Designing a minibinder against Fuerstiella marisgermanici RanGAP

The target was a Ran GTPase-activating protein (RanGAP) from Fuerstiella marisgermanici, possibly a single domain of it.

Target sequence: MRWPWGEGGLNCVQAMPALEMLYLDNSQISDESFSEFAANCSSSNPKLSAVFLENCAITDASKAALLQLVQHPSMSKLRLTGTKISRAVFEELFAAAPELSFSYGIGGGAEE

Starting minibinder sequence: MIRFIELKNGDTLAVFERDGRQKAFLLNEKQYKKVMKEVPGLSPNDEEDAEIIEEIIEKVLSQ

Computed backbone of the complex, before any changes:
Amino acid sequence: MRWPWGEGGLNCVQAMPALEMLYLDNSQISDESFSEFAANCSSSNPKLSAVFLENCAITDASKAALLQLVQHPSMSKLRLTGTKISRAVFEELFAAAPELSFSYGIGGGAEE
Amino acid sequence: MIRFIELKNGDTLAVFERDGRQKAFLLNEKQYKKVMKEVPGLSPNDEEDAEIIEEIIEKVLSQ
């Protein structure tokens, strides 16, 4: 039985308006929890500039949330190496925010 | 300055604040235990100790 992140996972982050960097590497964050975080981060975390999701199990179901995240005005870095995000979704993210510093690969190829 | 926030699933969020800026690191139970073995004698309210604790966390996360 897996504890769902969406009901109490990262909601404490919504009270952190000074947050600049969020390290979620190797976490069990679900697509649902990530979507809730992403939907609130532009208003709750206006200074957020870097999110690290290395080796998280988020999938293409998080595409809309990732698009919201890369469009966040302060965002400069998004680390996706080792996630279950497809190359096609990654290419959409890159097209939407080509100036961001991305990492992607290990499960789908080498970082470019 | 460091806060450790225990999450319902057993993970810990380590929150660092300096000069009005915050960083947060998500640690699973294994990572949290490794960090706590290396910090005895360090104070989360002391700026030098907080920097040392942050370096320890970064090292643990890179493993």

All structures and binding outcomes described here were predicted by computation, and none was measured in an experiment.

Round 1 made the change L61M in the binder's second helix, and the result was predicted to bind better than the starting design. The starting design could not be placed on the target with confidence, so L61 had no reliable contacts to compare. With methionine there, a pose emerged in which M61 formed a backbone hydrogen bond to target N26. That bond does not itself explain a preference for methionine, although a flexible, unbranched side chain may have fitted this surface more easily. The variant became the parent sequence, the design against which new changes were compared.

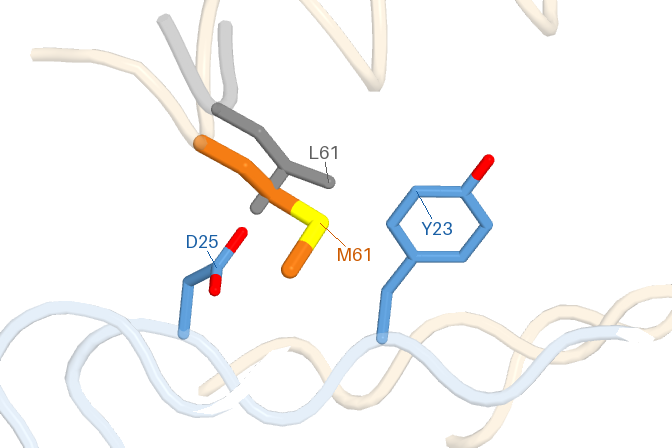
L61M beside target Y23 and D25, with the old side chain in gray, the new one in orange and target residues in blue. The close-ups each come from a single predicted structure, whose polar contacts are dashed; some don't hold up in repeat predictions, and the text doesn't count them.

Round 2 combined L13I in the binder's second strand with A24R in its third, giving a far poorer predicted binder. In the parent sequence, L13 had rested against target M16, and A24 had formed backbone hydrogen bonds with target M21 and Y23, pairing a binder strand with a target strand. The variant had no dependable pose. A long, charged arginine may have been hard to accommodate where the strands met, but the isoleucine could also have contributed. Neither change was kept.

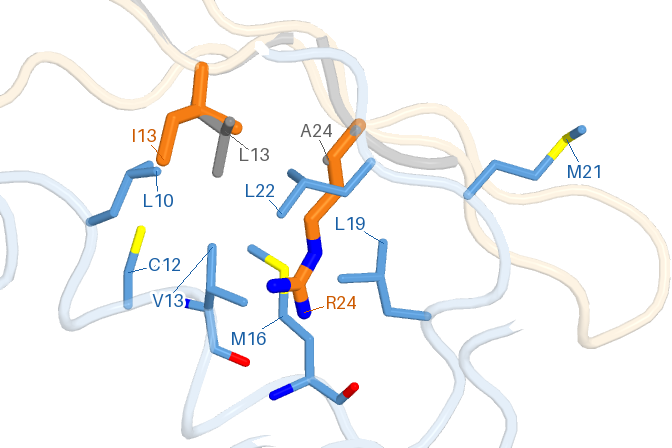
A24R and L13I, with the variant laid onto the earlier design's pose, near target C12, M16, L19, M21 and L22.

In round 3, K8Q and Q22M left predicted binding about the same. Binder K8, in a loop, had lain against target G8, whereas the glutamine only grazed target W5 and E7. On the third strand, Q22 had touched target A18 and L19 and made backbone hydrogen bonds with target A18 and E20. M22 kept the packing, extended it to target M16, and paired its backbone with target E20 and M21. The extra hydrophobic contact brought no net benefit in this combination, and the parent sequence stayed as it was.

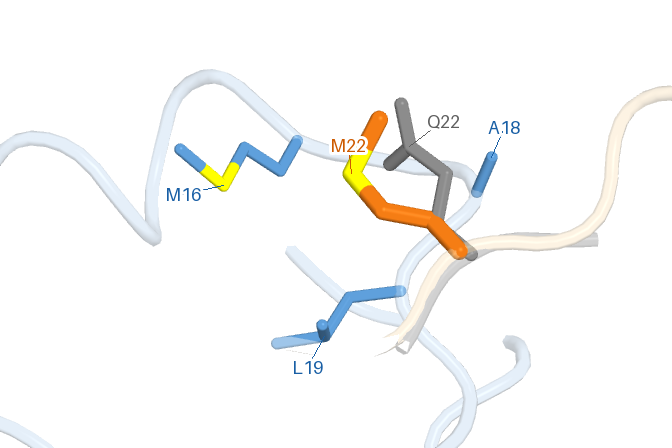
Q22M with target M16, A18 and L19.

Round 4 paired L7I with E58N, and the variant was predicted to bind about as tightly as the parent sequence. L7, on the binder's first strand, had packed against target G9, while the isoleucine just brushed target G8, G9 and C12. Position 58, on the second helix, had no lasting contact as either glutamate or asparagine. A slightly different hydrophobic shape and the loss of a negative charge were thus tolerated together, but they were not carried forward.

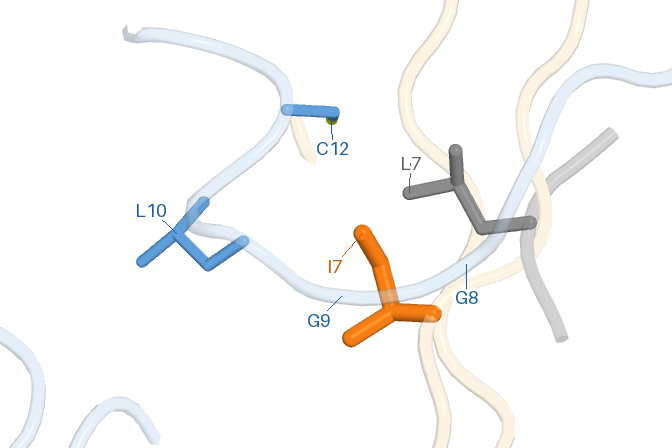
L7I with target G8, G9, L10 and C12.

Round 5 introduced A24W and L26W, and the design was predicted to bind far more weakly. Both positions lay on the binder's pairing strand. A24 had been hydrogen bonded to the backbone of target M21 and Y23, and L26 had bonded to the backbone of target Y23 while packing against target L10 and L24. With both tryptophans present, no reliable pose was found. Their bulk plausibly kept the strands apart, though this round alone could not show which mattered more. The pair was dropped.

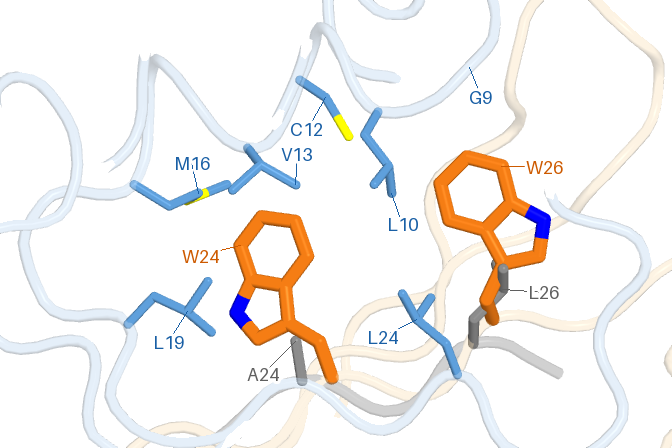
A24W and L26W with target L10, V13, M16, L19 and L24.

With R21K in round 6, predicted binding was essentially unchanged. Binder R21, at the start of the third strand, had both leaned on target E20 and formed a salt bridge with it. Lysine preserved the packing but lost the salt bridge, which suggested that this ion pair was worth little, as is common for charges exposed to water. The parent sequence retained arginine.

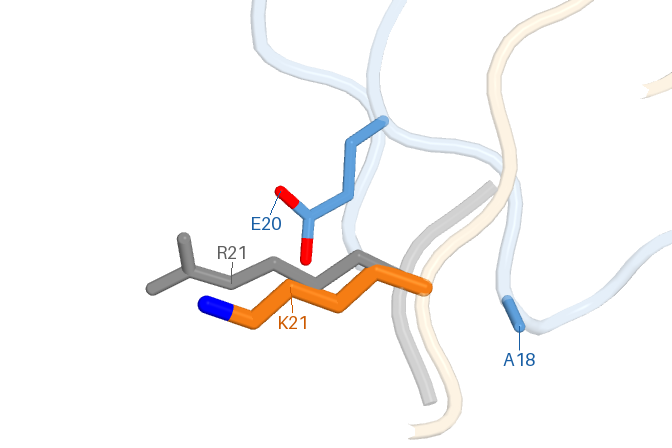
R21K with target A18 and E20.

Round 7 tested L26W alone, and it was neither a better nor a poorer predicted binder. Like leucine, the tryptophan bonded to the backbone of target Y23 and packed against target L10 and L24, and it also reached target S27 and I29. There was evidently room for a large ring here, though filling it gained nothing and the change was not kept. This result pointed to A24W as the main cause of the loss in round 5, either alone or by crowding the other tryptophan.

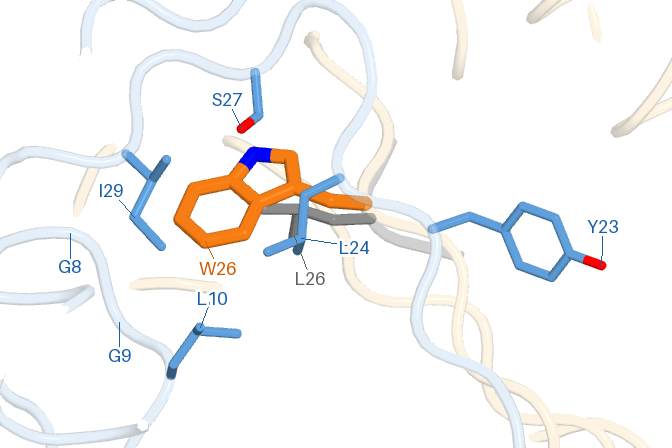
L26W with target L10, Y23, L24, S27 and I29.

Round 8 brought K8T together with Q22Y, and the variant was predicted to bind worse. Binder K8 had contacted target G8, and Q22 had sat against target A18 and L19 while taking part in the backbone pairing. The new design could not be positioned confidently, so its contacts offered no explanation. Since glutamine and methionine had both fitted at position 22, a rigid aromatic ring may have been too awkward there, but an effect of the threonine could not be excluded. Both changes were set aside.

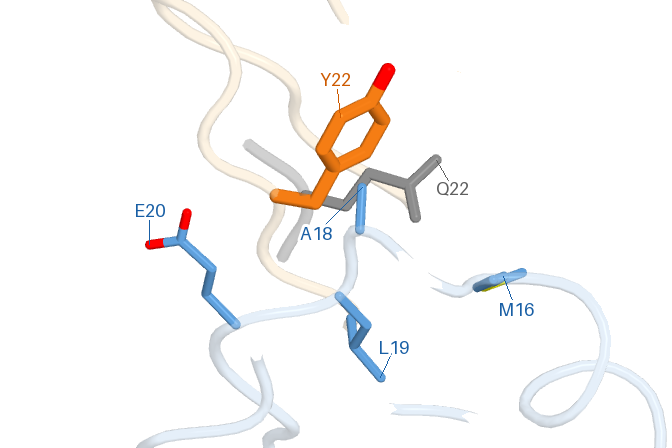
Q22Y with target M16, A18, L19 and E20.

In round 9, K8D and R21L produced a better predicted binder. Reversing the charge at binder position 8 replaced the contact with target G8 by a salt bridge to target R2, near the target's N-terminus. At position 21, leucine still packed against target E20 but could not form the salt bridge that round 6 had already suggested was dispensable. Placing an acid near the target's arginine was a plausible source of the gain, although neither change was tested alone. Both entered the parent sequence.

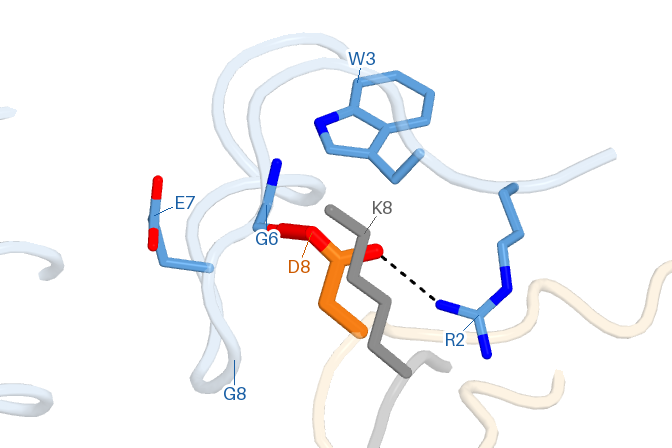
K8D with target R2, W3, G6, E7 and G8.

Round 10 added S43N and E58K, and the design was predicted to bind more tightly. Binder position 43, in a loop, had no stable contact with the target before or after. E58 had none either, and the lysine that replaced it made only glancing contact with target Y23. A lysine can lay its long side chain along an aromatic ring, and a positive charge may suit this acidic target, especially as the neutral asparagine in round 4 had brought no evident gain. The contacts were too slight to settle the cause, and the two changes were carried forward together.

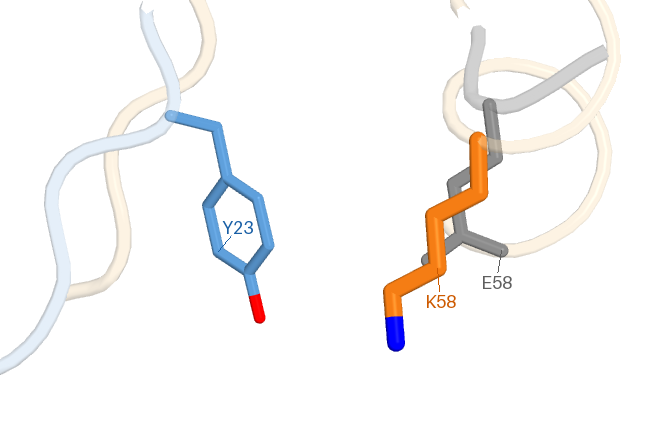
E58K beside target Y23.

The single change in round 11 was F16A, on the binder's second strand, and it was predicted to bind better. Neither the phenylalanine nor the alanine had a persistent contact with the target, so the contacts did not explain the improvement. Removing a large ring might have altered how the binder's sheet sat against the rest of its fold. A16 joined the parent sequence.

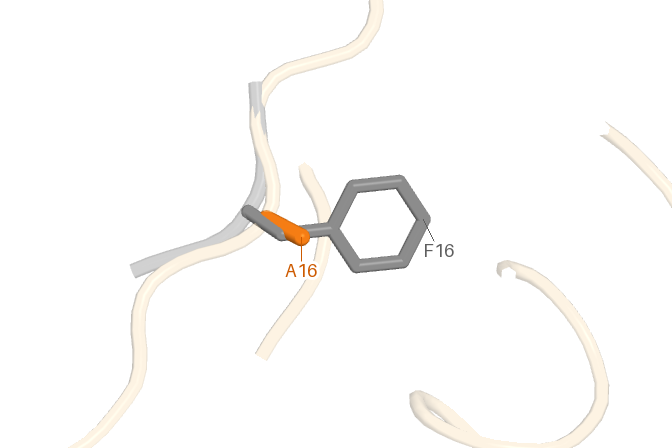
F16A, with no target residue close enough to be drawn.

Round 12 tried E29K in the binder's first helix, with no appreciable difference in predicted binding. Neither residue engaged the target steadily. Elsewhere, a hydrogen bond from binder D8 to the backbone of target W5 disappeared at no apparent cost. Adding positive charge was therefore not helpful everywhere on the binder, and E29 was retained.

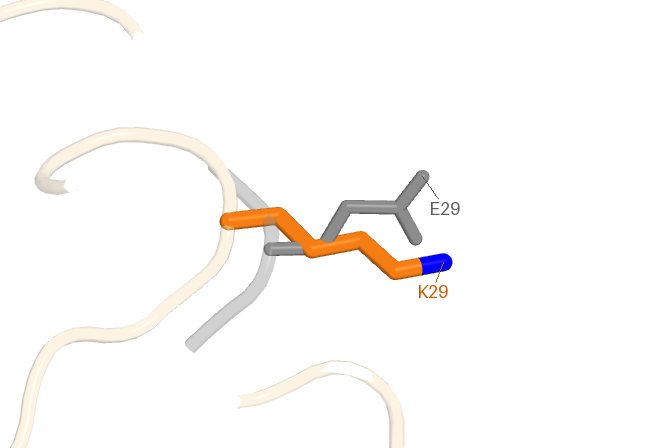
E29K, with no target residue near enough to be shown.

In round 13, K23R was predicted to bind about as well as the parent sequence. Binder K23, in the middle of the pairing strand, had lain across target M21 and Y23. Arginine kept the charge and the contact with target M21 but no longer packed on target Y23. Either long, basic side chain seemed adequate here, and lysine stayed.

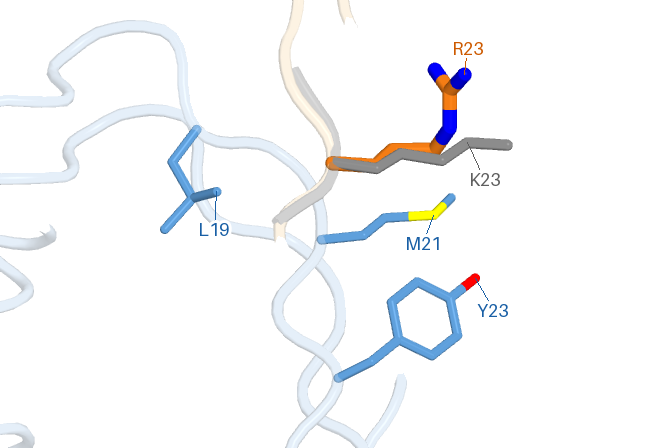
K23R with target L19, M21 and Y23.

Round 14 combined L7E with L13I and gave a poorer predicted binder. In this parent sequence, binder L7 had packed against target W3 and W5, whereas the glutamate lay against target G8 instead. L13 had only skimmed target C12 and M16, and I13 settled against target C12. Binder D8, N9 and L26 all lost their contacts with target W5, while binder M61 gained one with target L24. Replacing a hydrophobic residue with an acid probably loosened the hold on the target's tryptophan-bearing N-terminal loop. However, L13I had also been present in the loss of round 2 and could have shared the responsibility. Neither change was adopted.

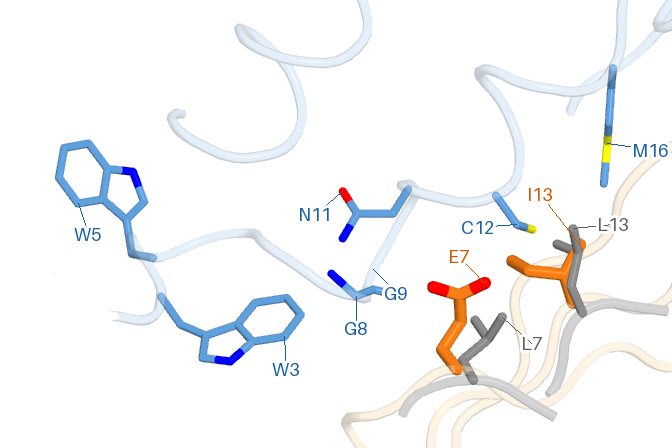
L7E and L13I with target W3, W5, G8, C12 and M16.

Round 15 made Q31M in the binder's first helix, and the variant was predicted to bind more tightly. The glutamine had made no consistent contact, but the methionine packed against target N26, the residue also engaged by binder M61. Its flexible, nonpolar side chain probably extended the covered surface at this end of the interface. Because the change was made alone, the gain could be assigned to it, and it became part of the parent sequence.

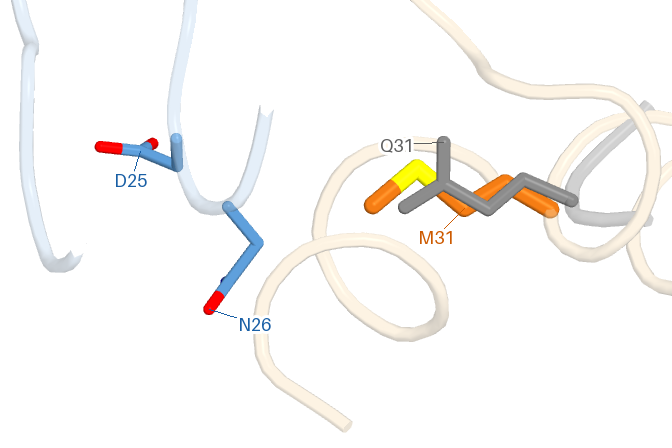
Q31M with target D25 and N26.

Round 16 repeated K23R, now alongside M31, and predicted binding again stayed about level. As before, arginine held on to target M21 and gave up the lysine's packing against target Y23. Binder Q22 also lost its contact with target L19. These small rearrangements appeared to matter little, and the change was not kept.

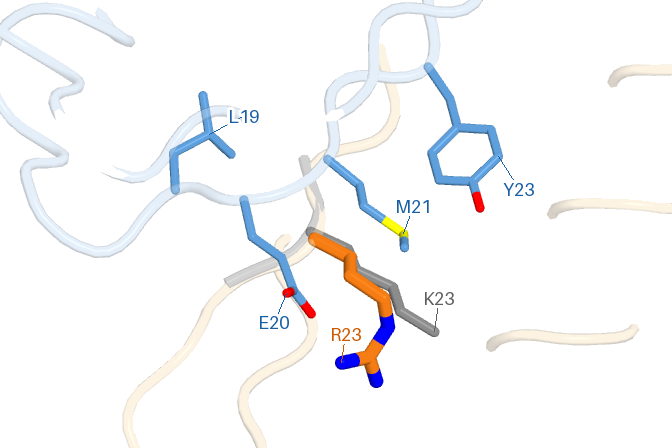
K23R with target L19, E20, M21 and Y23.

Round 17 introduced G20P and A24G, and the design was predicted to bind far worse. Binder position 20, in the loop before the pairing strand, only grazed target A18 as either glycine or proline. G24 kept the backbone hydrogen bonds to target M21 and Y23. Binder Q22 lost its packing on target M16, while binder L13 gained contact with target C12 and M16. These modest shifts did not account for so large a loss. Glycine may have made the strand less stable and left a gap where the alanine's methyl group had been, and proline may have strained the loop. The two effects could not be separated, and both changes were discarded.

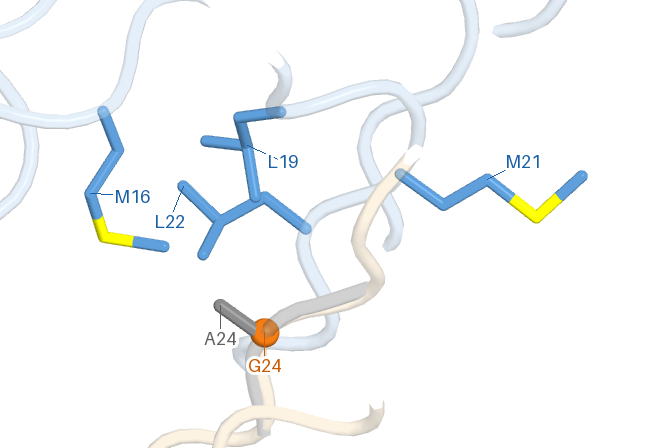
A24G with target M16, L19, M21 and L22.

In round 18, G20M and L26Q were predicted to bind more weakly. Binder M20 made only marginal contact with target A18 and K47, little more than glycine had. Q26 preserved the leucine's backbone bond to target Y23 and its packing on target L24, and it added a hydrogen bond to target W5 and packing against target W5 and S27. Meanwhile, binder K23 and K58 both lost contact with target Y23. A polar amide may have suited this site less well than leucine or tryptophan, or the loop may have needed its glycine, as round 17 also hinted. The parent sequence was left unchanged.

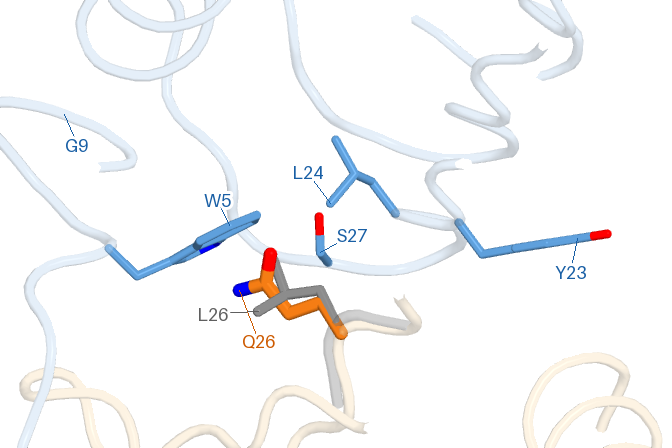
L26Q with target W5, G9, Y23, L24 and S27.

The best design overall was the one from round 15, carrying K8D, F16A, R21L, Q31M, S43N, E58K and L61M. It had a confidently modelled interface and was predicted to bind far better than the starting design.

Final sequence: MIRFIELDNGDTLAVAERDGLQKAFLLNEKMYKKVMKEVPGLNPNDEEDAEIIEEIIKKVMSQ

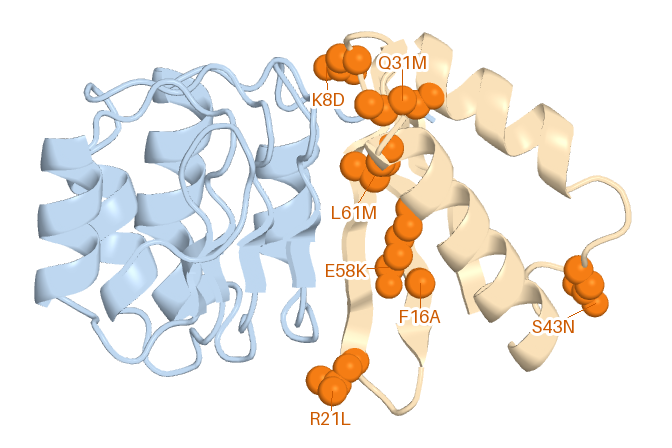
The whole final complex, with the target in pale blue, the binder in pale orange and the side chains that differ from the start as orange spheres.

Against this target, the predictions favored a binder built around strand pairing, with the backbone of binder Q22, A24 and L26 hydrogen bonded along target A18 to Y23. Alanine appeared to be the best fit at binder position 24, since every design with arginine, tryptophan or glycine there was a far poorer predicted binder, though each carried a second change. Position 26 accepted a hydrophobic leucine or tryptophan against target L24, position 23 accepted lysine or arginine over target M21, and position 22 accepted glutamine or methionine. Binder V15 and Q22 covered target M16, and L21 rested on target E20 without needing a salt bridge.

On one flank, the predictions favored methionines at binder positions 31 and 61 near target N26, with binder F25, K58 and M61 gathered around target Y23. On the other, they favored hydrophobic and acidic residues facing the target's N-terminus. In the final model, binder I5 packed on target W3, L7 made a backbone hydrogen bond to target R2, and E6 rather than D8 supplied the salt bridge to that arginine. Away from the interface, alanine was preferred to phenylalanine at binder position 16. Beyond keeping A24, the predictions argued more tentatively against replacing binder G20 and against L7E, K8T, L13I, Q22Y and L26Q, all of which were tried only in pairs.